The target is the CRISPR-associated endoribonuclease Cas2.

Target sequence: MILISYDIQDDKLRTKFSKYIKRFGHRLQYSVYEIDNSERILDNIITDINNNFMDKFSEADSVLIIKLSKTCDVIRMGYAIHEESDIVIV

Starting nanobody, numbered sequentially along its chain: QLQLVESGGGLVQAGGSMRLSCAASGTSGIFSMGWHRQAPGKQRELVARIYRGEPYYDDSVKGRFTISRDNTKNTVYLQMNSLKVEDTAVYYCAAALMLTSGDIITFNKYWGQGTQVTVSS

The two are predicted to dock like this:
Amino acid sequence: MILISYDIQDDKLRTKFSKYIKRFGHRLQYSVYEIDNSERILDNIITDINNNFMDKFSEADSVLIIKLSKTCDVIRMGYAIHEESDIVIV
Amino acid sequence: QLQLVESGGGLVQAGGSMRLSCAASGTSGIFSMGWHRQAPGKQRELVARIYRGEPYYDDSVKGRFTISRDNTKNTVYLQMNSLKVEDTAVYYCAAALMLTSGDIITFNKYWGQGTQVTVSS
């Protein structure tokens, strides 16, 4: 599993980035996505970040990519009353 | 911490040439370097970048500007030929870092302080 987390200040740029990342995986929570563990997909994402997004990033913007093992424990705790949620370890 | 230092700016007549340099110090992991410019009252815009040895140019400078990188010195250069008054701006060096620590990859953007380029007619 690959985790992508981002902190992008500009609302329009953040929305554009989230729409892009949704093509490759699903949302775990706001600005946090799970992506399939594929080297080709990851390389394409890195290339597209550089070509289509980095030029518009301010110094306050960042993207974090975490390669998680299959043995990683994921605990999800929700706002909903009967669900536990977890923060994915970084 | 990454530091970017631009040099080579100044005053030049239209039709002239100028070369900008930007040296990066304080880290490795720079996967893209480039130049942006900001004219008075305008937003900062991409001029050129080099990524994995492949240059990219904004249409307004294509054929007149050449970007190159010396990997041994972590230095990027912008050769500006056939300069126009419209090229007058503060030119900022930019670097995109991809830092890998085990299973963690972080992307960050860094900017230099800028160097003034003034093209007189």

All structures and effects on binding are a prediction model's estimates, plausible but not measured.

## Variant 1: K109Y

In the starting template, CDR3 residue K109 lies against target M54 and F57, hydrogen-bonds to the M54 backbone and forms a salt bridge with D55. Tyrosine is predicted to be severely damaging. No reliable complex emerges, perhaps because a neutral ring cannot replace a flexible chain with a charged tip.

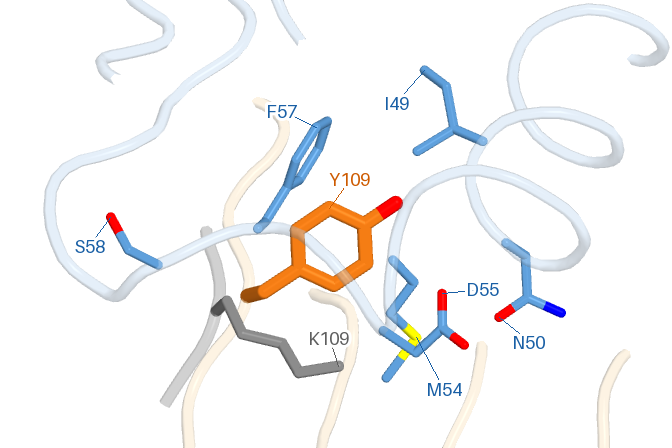
K109Y, with the old side chain gray, the new one orange and target residues, including M54, D55 and F57, blue. In every panel, a dashed line is a polar contact in that particular model; only those that persist from model to model count as bonds in the text.

## Variant 2: R49E

This mutation reverses the charge of CDR2 residue R49, which also pairs with target D55. The result is a large predicted loss. The binder cannot be placed with confidence, plausibly because two carboxylates would now face each other.

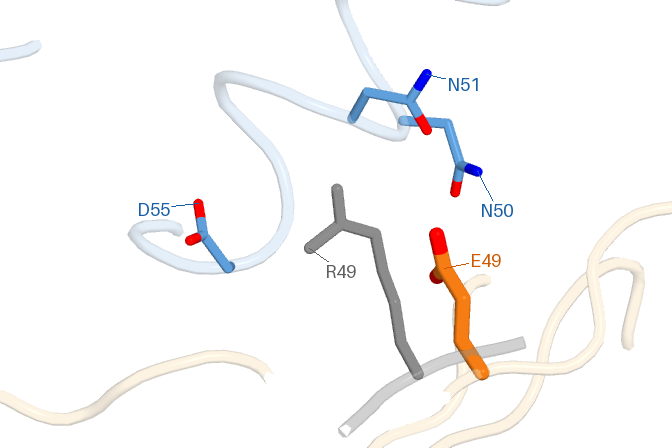
R49E near target N50, N51 and D55.

## Variant 3: A96E

The methyl group of A96 in CDR3 rests on target M54. Glutamate is far inferior by the score. The pose is uncertain, but a larger, charged group probably fits poorly against methionine.

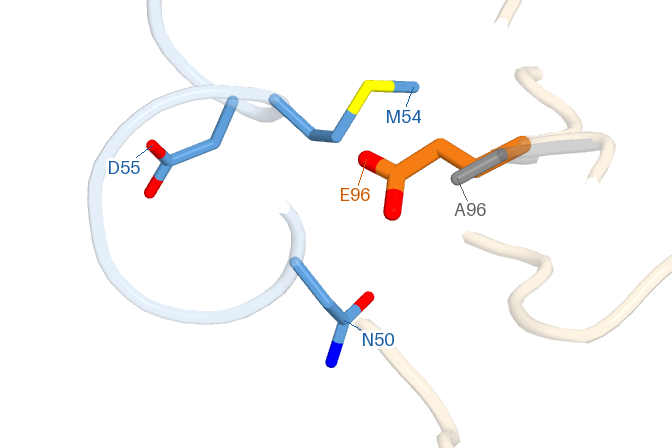
A96E beside target N50, M54 and D55.

## Variant 4: I105N

CDR3 residue I105 pairs backbone to backbone with I65 in a target strand. Asparagine is expected to hurt badly. No dependable pose remains, which suggests that the pairing benefits from a nonpolar, β-branched side chain.

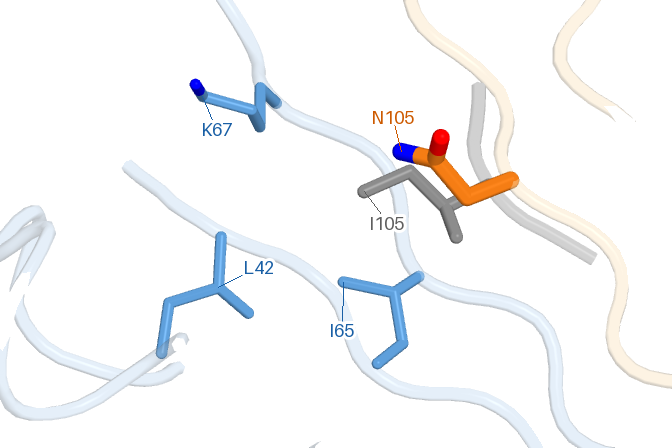
I105N with target L42, I65 and K67.

## Variant 5: N108R

N108 in CDR3 only grazes target M54, D61 and S62. Arginine is predicted to be advantageous, and N108R enters the template. The longer side chain meets target S62 and hydrogen-bonds to the E59 backbone, while binder W111 gains a bond to the target's F57 backbone. Together these may secure the target loop.

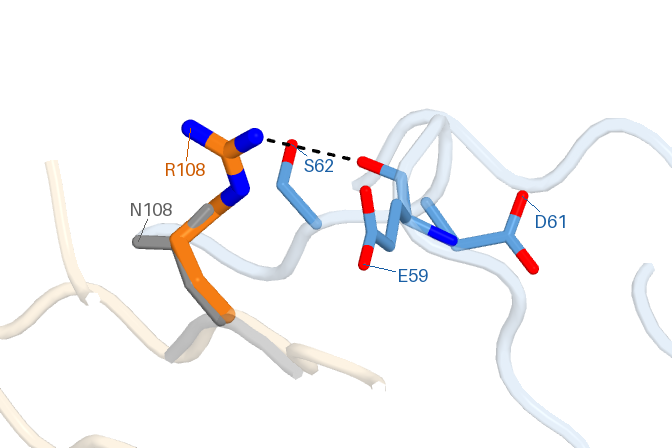
N108R alongside target E59, D61 and S62.

## Variant 6: K109N

In the new template, binder K109 still engages target M54, D55 and F57. Asparagine brings a steep predicted loss. The complex is unresolved, and the short amide presumably lacks both the reach and the charge of lysine.

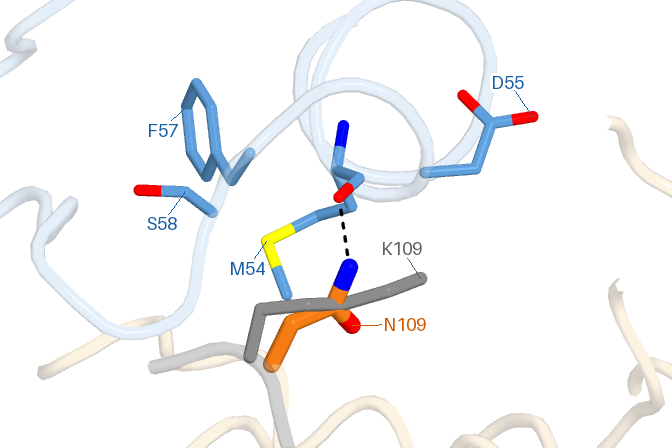
K109N near target M54, D55 and F57.

## Variant 7: K109A

Alanine cuts away most of the lysine side chain that meets target M54, D55 and F57. By the score, this variant is far inferior. It has no trustworthy pose, and since alanine is unlikely to clash, the missing lysine contacts are the probable cause.

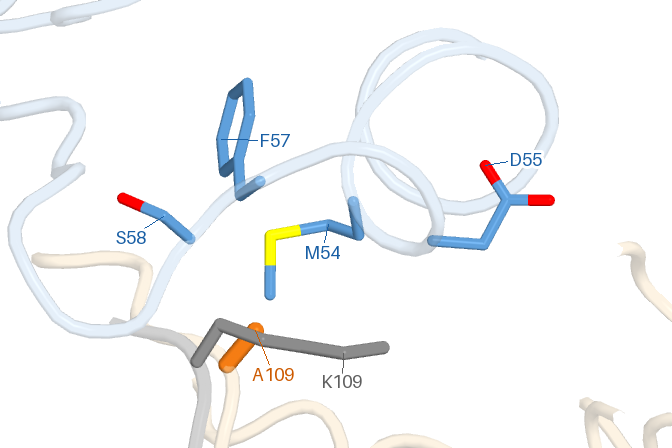
K109A with target M54, D55 and F57.

## Variant 8: R49F

Binder R49 now hydrogen-bonds to the side chain and backbone of target N51, besides pairing with D55. Phenylalanine is expected to hurt greatly. The model finds no convincing arrangement, consistent with a ring that supplies neither hydrogen-bond donors nor charge.

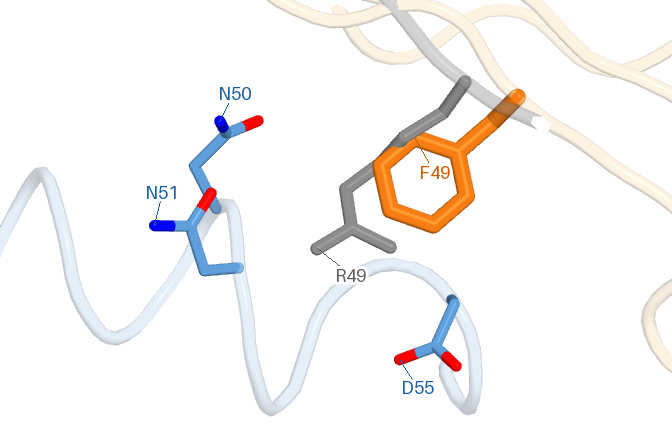
R49F beside target N50, N51 and D55.

## Variant 9: I105T

Threonine replaces binder I105, the backbone partner of target I65. The mutation is predicted to be damaging. The backbone bond survives, but binder F107 loses contact with target I49. Threonine's β-branching may explain why it costs less than asparagine, while its polarity may leave it short of isoleucine.

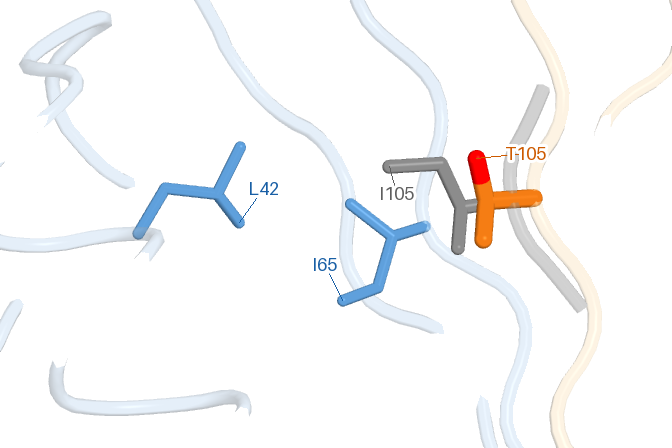
I105T near target L42 and I65.

## Variant 10: F107W

F107 in CDR3 sits among target I46, I49, V63 and I65 and shares a backbone hydrogen bond with V63. Tryptophan is predicted to be tolerated, without improving on the template. It keeps those contacts, reaches target M54 and hydrogen-bonds to N50. Losses elsewhere may cancel the gains: binder S32, R108 and K109 give up, respectively, the hydrogen bond to target N50, the contact with S62 and the salt bridge with D55.

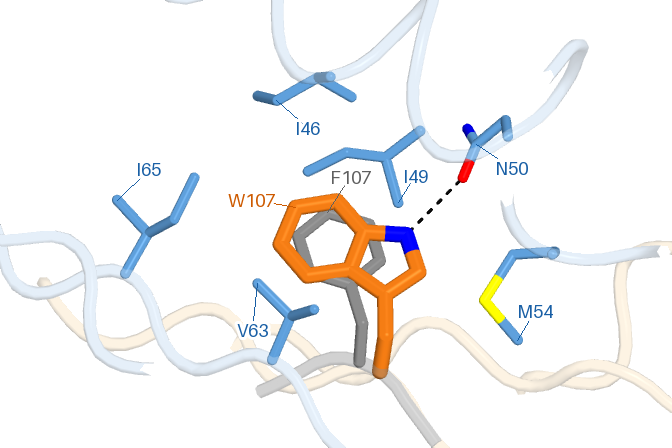
F107W among target I46, I49, N50, M54, V63 and I65.

## Variant 11: R49T

A small polar residue replaces binder R49, the partner of target N51 and D55. The predicted loss is large. No credible pose results, and threonine is probably too short, as well as uncharged, to stand in for arginine.

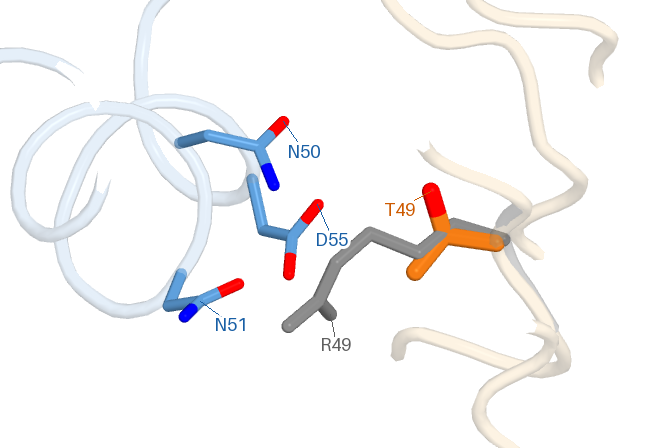
R49T, superimposed on the template's pose, with target N50, N51 and D55.

## Variant 12: F31I

The ring of F31 in CDR1 leans on target N50. Isoleucine is far superior by the score, so F31I is carried forward. I31 hardly reaches N50, and binder S32 loses its hydrogen bond to that residue. Elsewhere, binder Y51 meets target N51, binder F107 meets target M54, and binder H36 trades packing against target D55 for a bond to its backbone. The smaller side chain may let the interface settle, though its own contacts do not explain the gain.

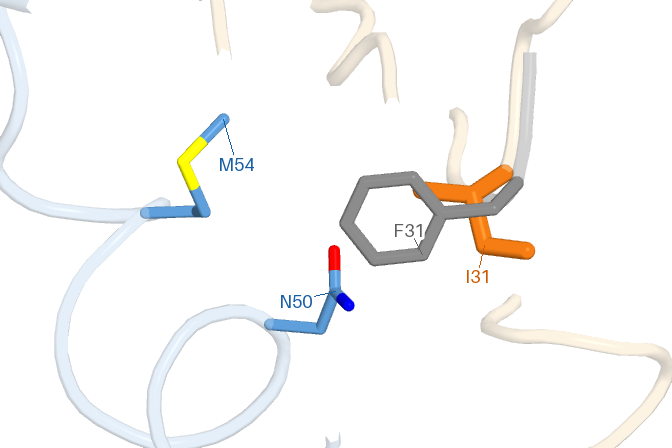
F31I beside target N50 and M54.

## Variant 13: F107L

Binder F107 now touches target I46, I49, M54, V63 and I65. Leucine is expected to help greatly, and F107L joins the template. It retains target I49, M54 and V63, along with the V63 backbone bond. Binder Y51 shifts from target N51 to hydrogen-bond with T47, and binder R52 forms a salt bridge with target D43, while H36 and R49 of the binder each lose an interaction with target D55. Since the larger tryptophan brings no benefit, fit seems to matter more here than bulk.

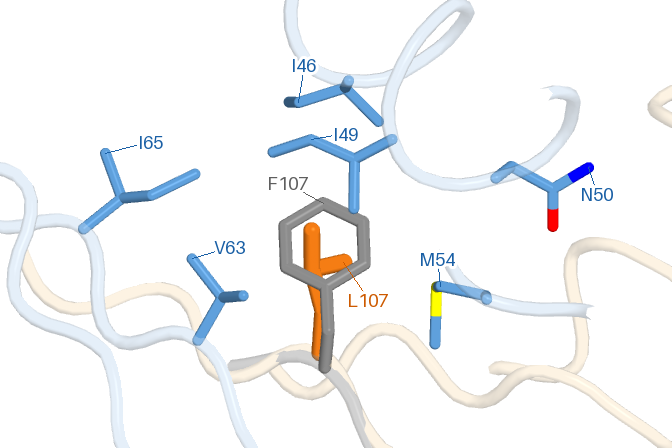
F107L among target I46, I49, M54, V63 and I65.

## Variant 14: D103G

D103 in CDR3 lies against target K67, and their backbones share a hydrogen bond. Glycine is about level by the score and is not adopted. The bond persists without the packing, and binder I104 picks up a contact with target I66. The aspartate side chain appears dispensable.

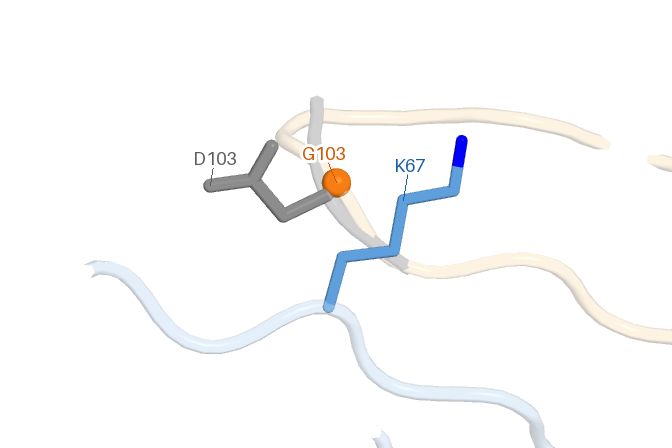
D103G next to target K67.

## Variant 15: D103E

This mutation lengthens the same acidic side chain beside target K67. It is predicted to be neutral, and the template keeps aspartate. Both packing and backbone bond remain, again suggesting that the position works mainly through its backbone.

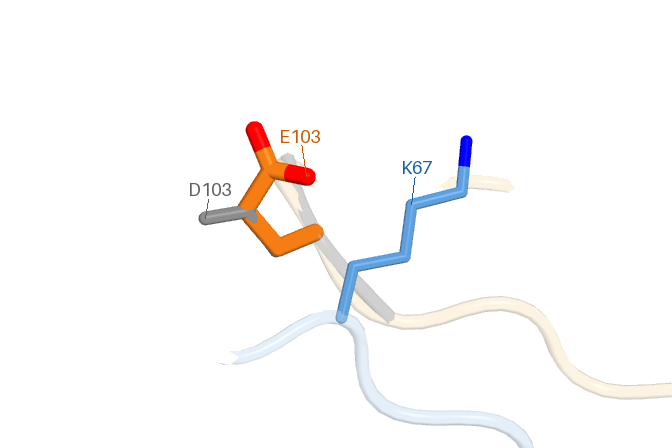
D103E next to target K67.

## Variant 16: K109H

In the current template, binder K109 rests on target M54 and F57 and pairs with D55. Histidine is far inferior by the score. It touches M54 and D55 and bonds to the M54 backbone, but loses the salt bridge and the F57 contact. Binder W111 also loses its bond to target F57. A short, largely neutral ring seems unable to span this site.

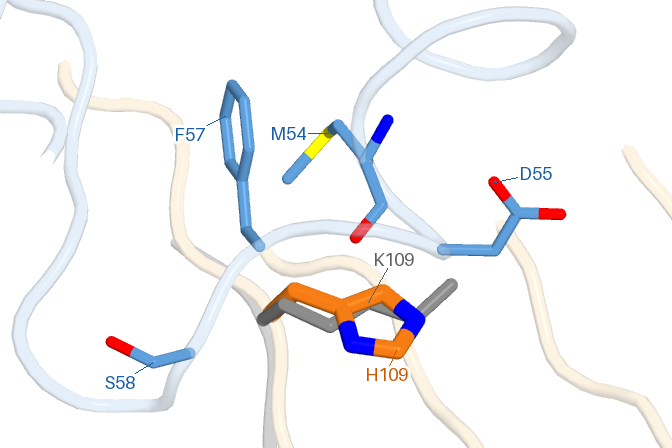
K109H with target M54, D55 and F57.

## Variant 17: K109N

Asparagine again replaces the lysine facing target M54, D55 and F57, now with F31I and F107L present. The mutation is expected to hurt, though less than before. This time a pose holds, with N109 touching only target M54 and bonding to its backbone, and binder S32 bonding to target N50. The improved surroundings may cushion the loss of lysine.

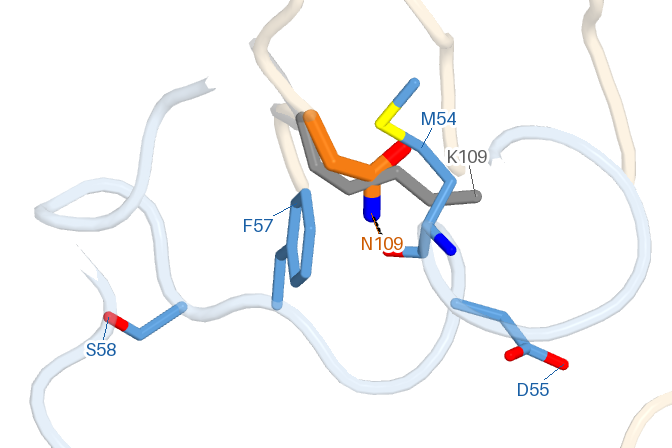
K109N beside target M54, D55 and F57.

## Variant 18: L107N

Binder L107 nestles against target I49, M54 and V63. Asparagine, though similar in size, brings a heavy predicted loss. The binding mode becomes uncertain, probably because an amide is costly to bury among nonpolar side chains.

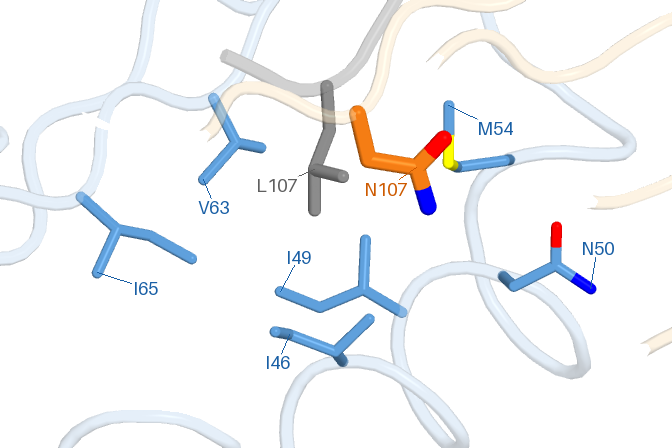
L107N, overlaid on the template's pose, with target I49, M54 and V63.

## Variant 19: Y110H

Y110 in CDR3 only brushes target E59. Histidine is predicted to be tolerated but offers no advantage, so the template stands. It remains just as peripheral, which may explain the indifference, although binder H36 and K109 gain bonds to the backbones of target D55 and M54, respectively.

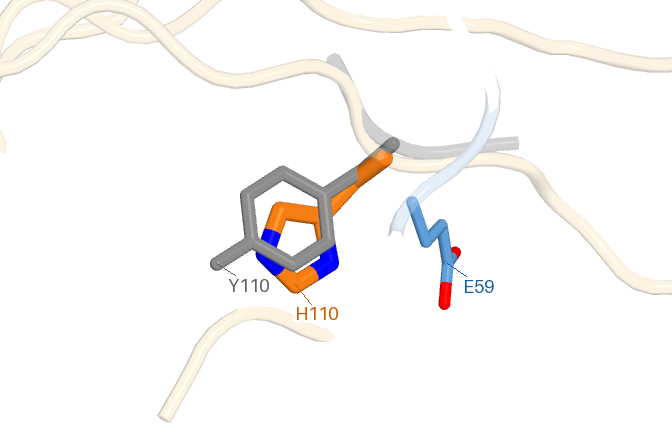
Y110H near target E59.

## The final design and what Cas2 favors

The best design carries F31I, F107L and N108R. It is far superior to the start by the score, and its interface is predicted with confidence.

Final sequence: QLQLVESGGGLVQAGGSMRLSCAASGTSGIISMGWHRQAPGKQRELVARIYRGEPYYDDSVKGRFTISRDNTKNTVYLQMNSLKVEDTAVYYCAAALMLTSGDIITLRKYWGQGTQVTVSS

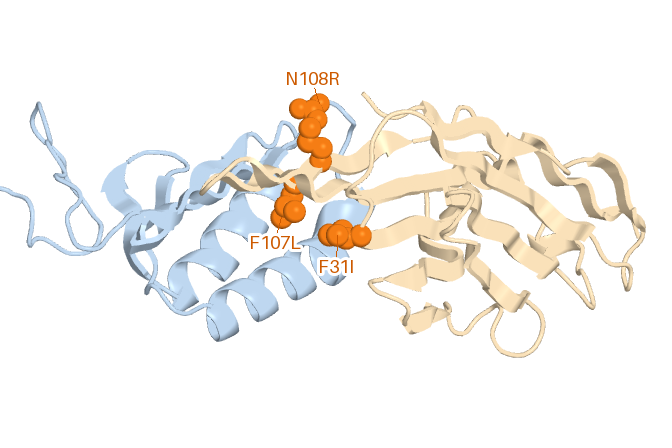
The whole final complex, with the target pale blue, the binder pale orange and the side chains that differ from the start as orange spheres.

The predictions favor long, positively charged side chains at binder positions 49 and 109, both paired with target D55. Arginine at binder position 108 reaches the backbone of the adjoining target loop, while binder Y51 and R52 engage T47 and D43 on the target helix.

They also favor a CDR3 whose backbone at positions 103, 105 and 107 pairs with target K67, I65 and V63. On the binder, isoleucine does best of the residues tried at 105, and leucine at 107, where it faces target I49, M54 and V63. Isoleucine is preferred to phenylalanine at binder position 31, whereas 103 and 110 allow some variation.

The binder changes to avoid, by these predictions, are replacing either basic partner of target D55, putting an acid at 49 or 96, and introducing small polar side chains at 105 or 107.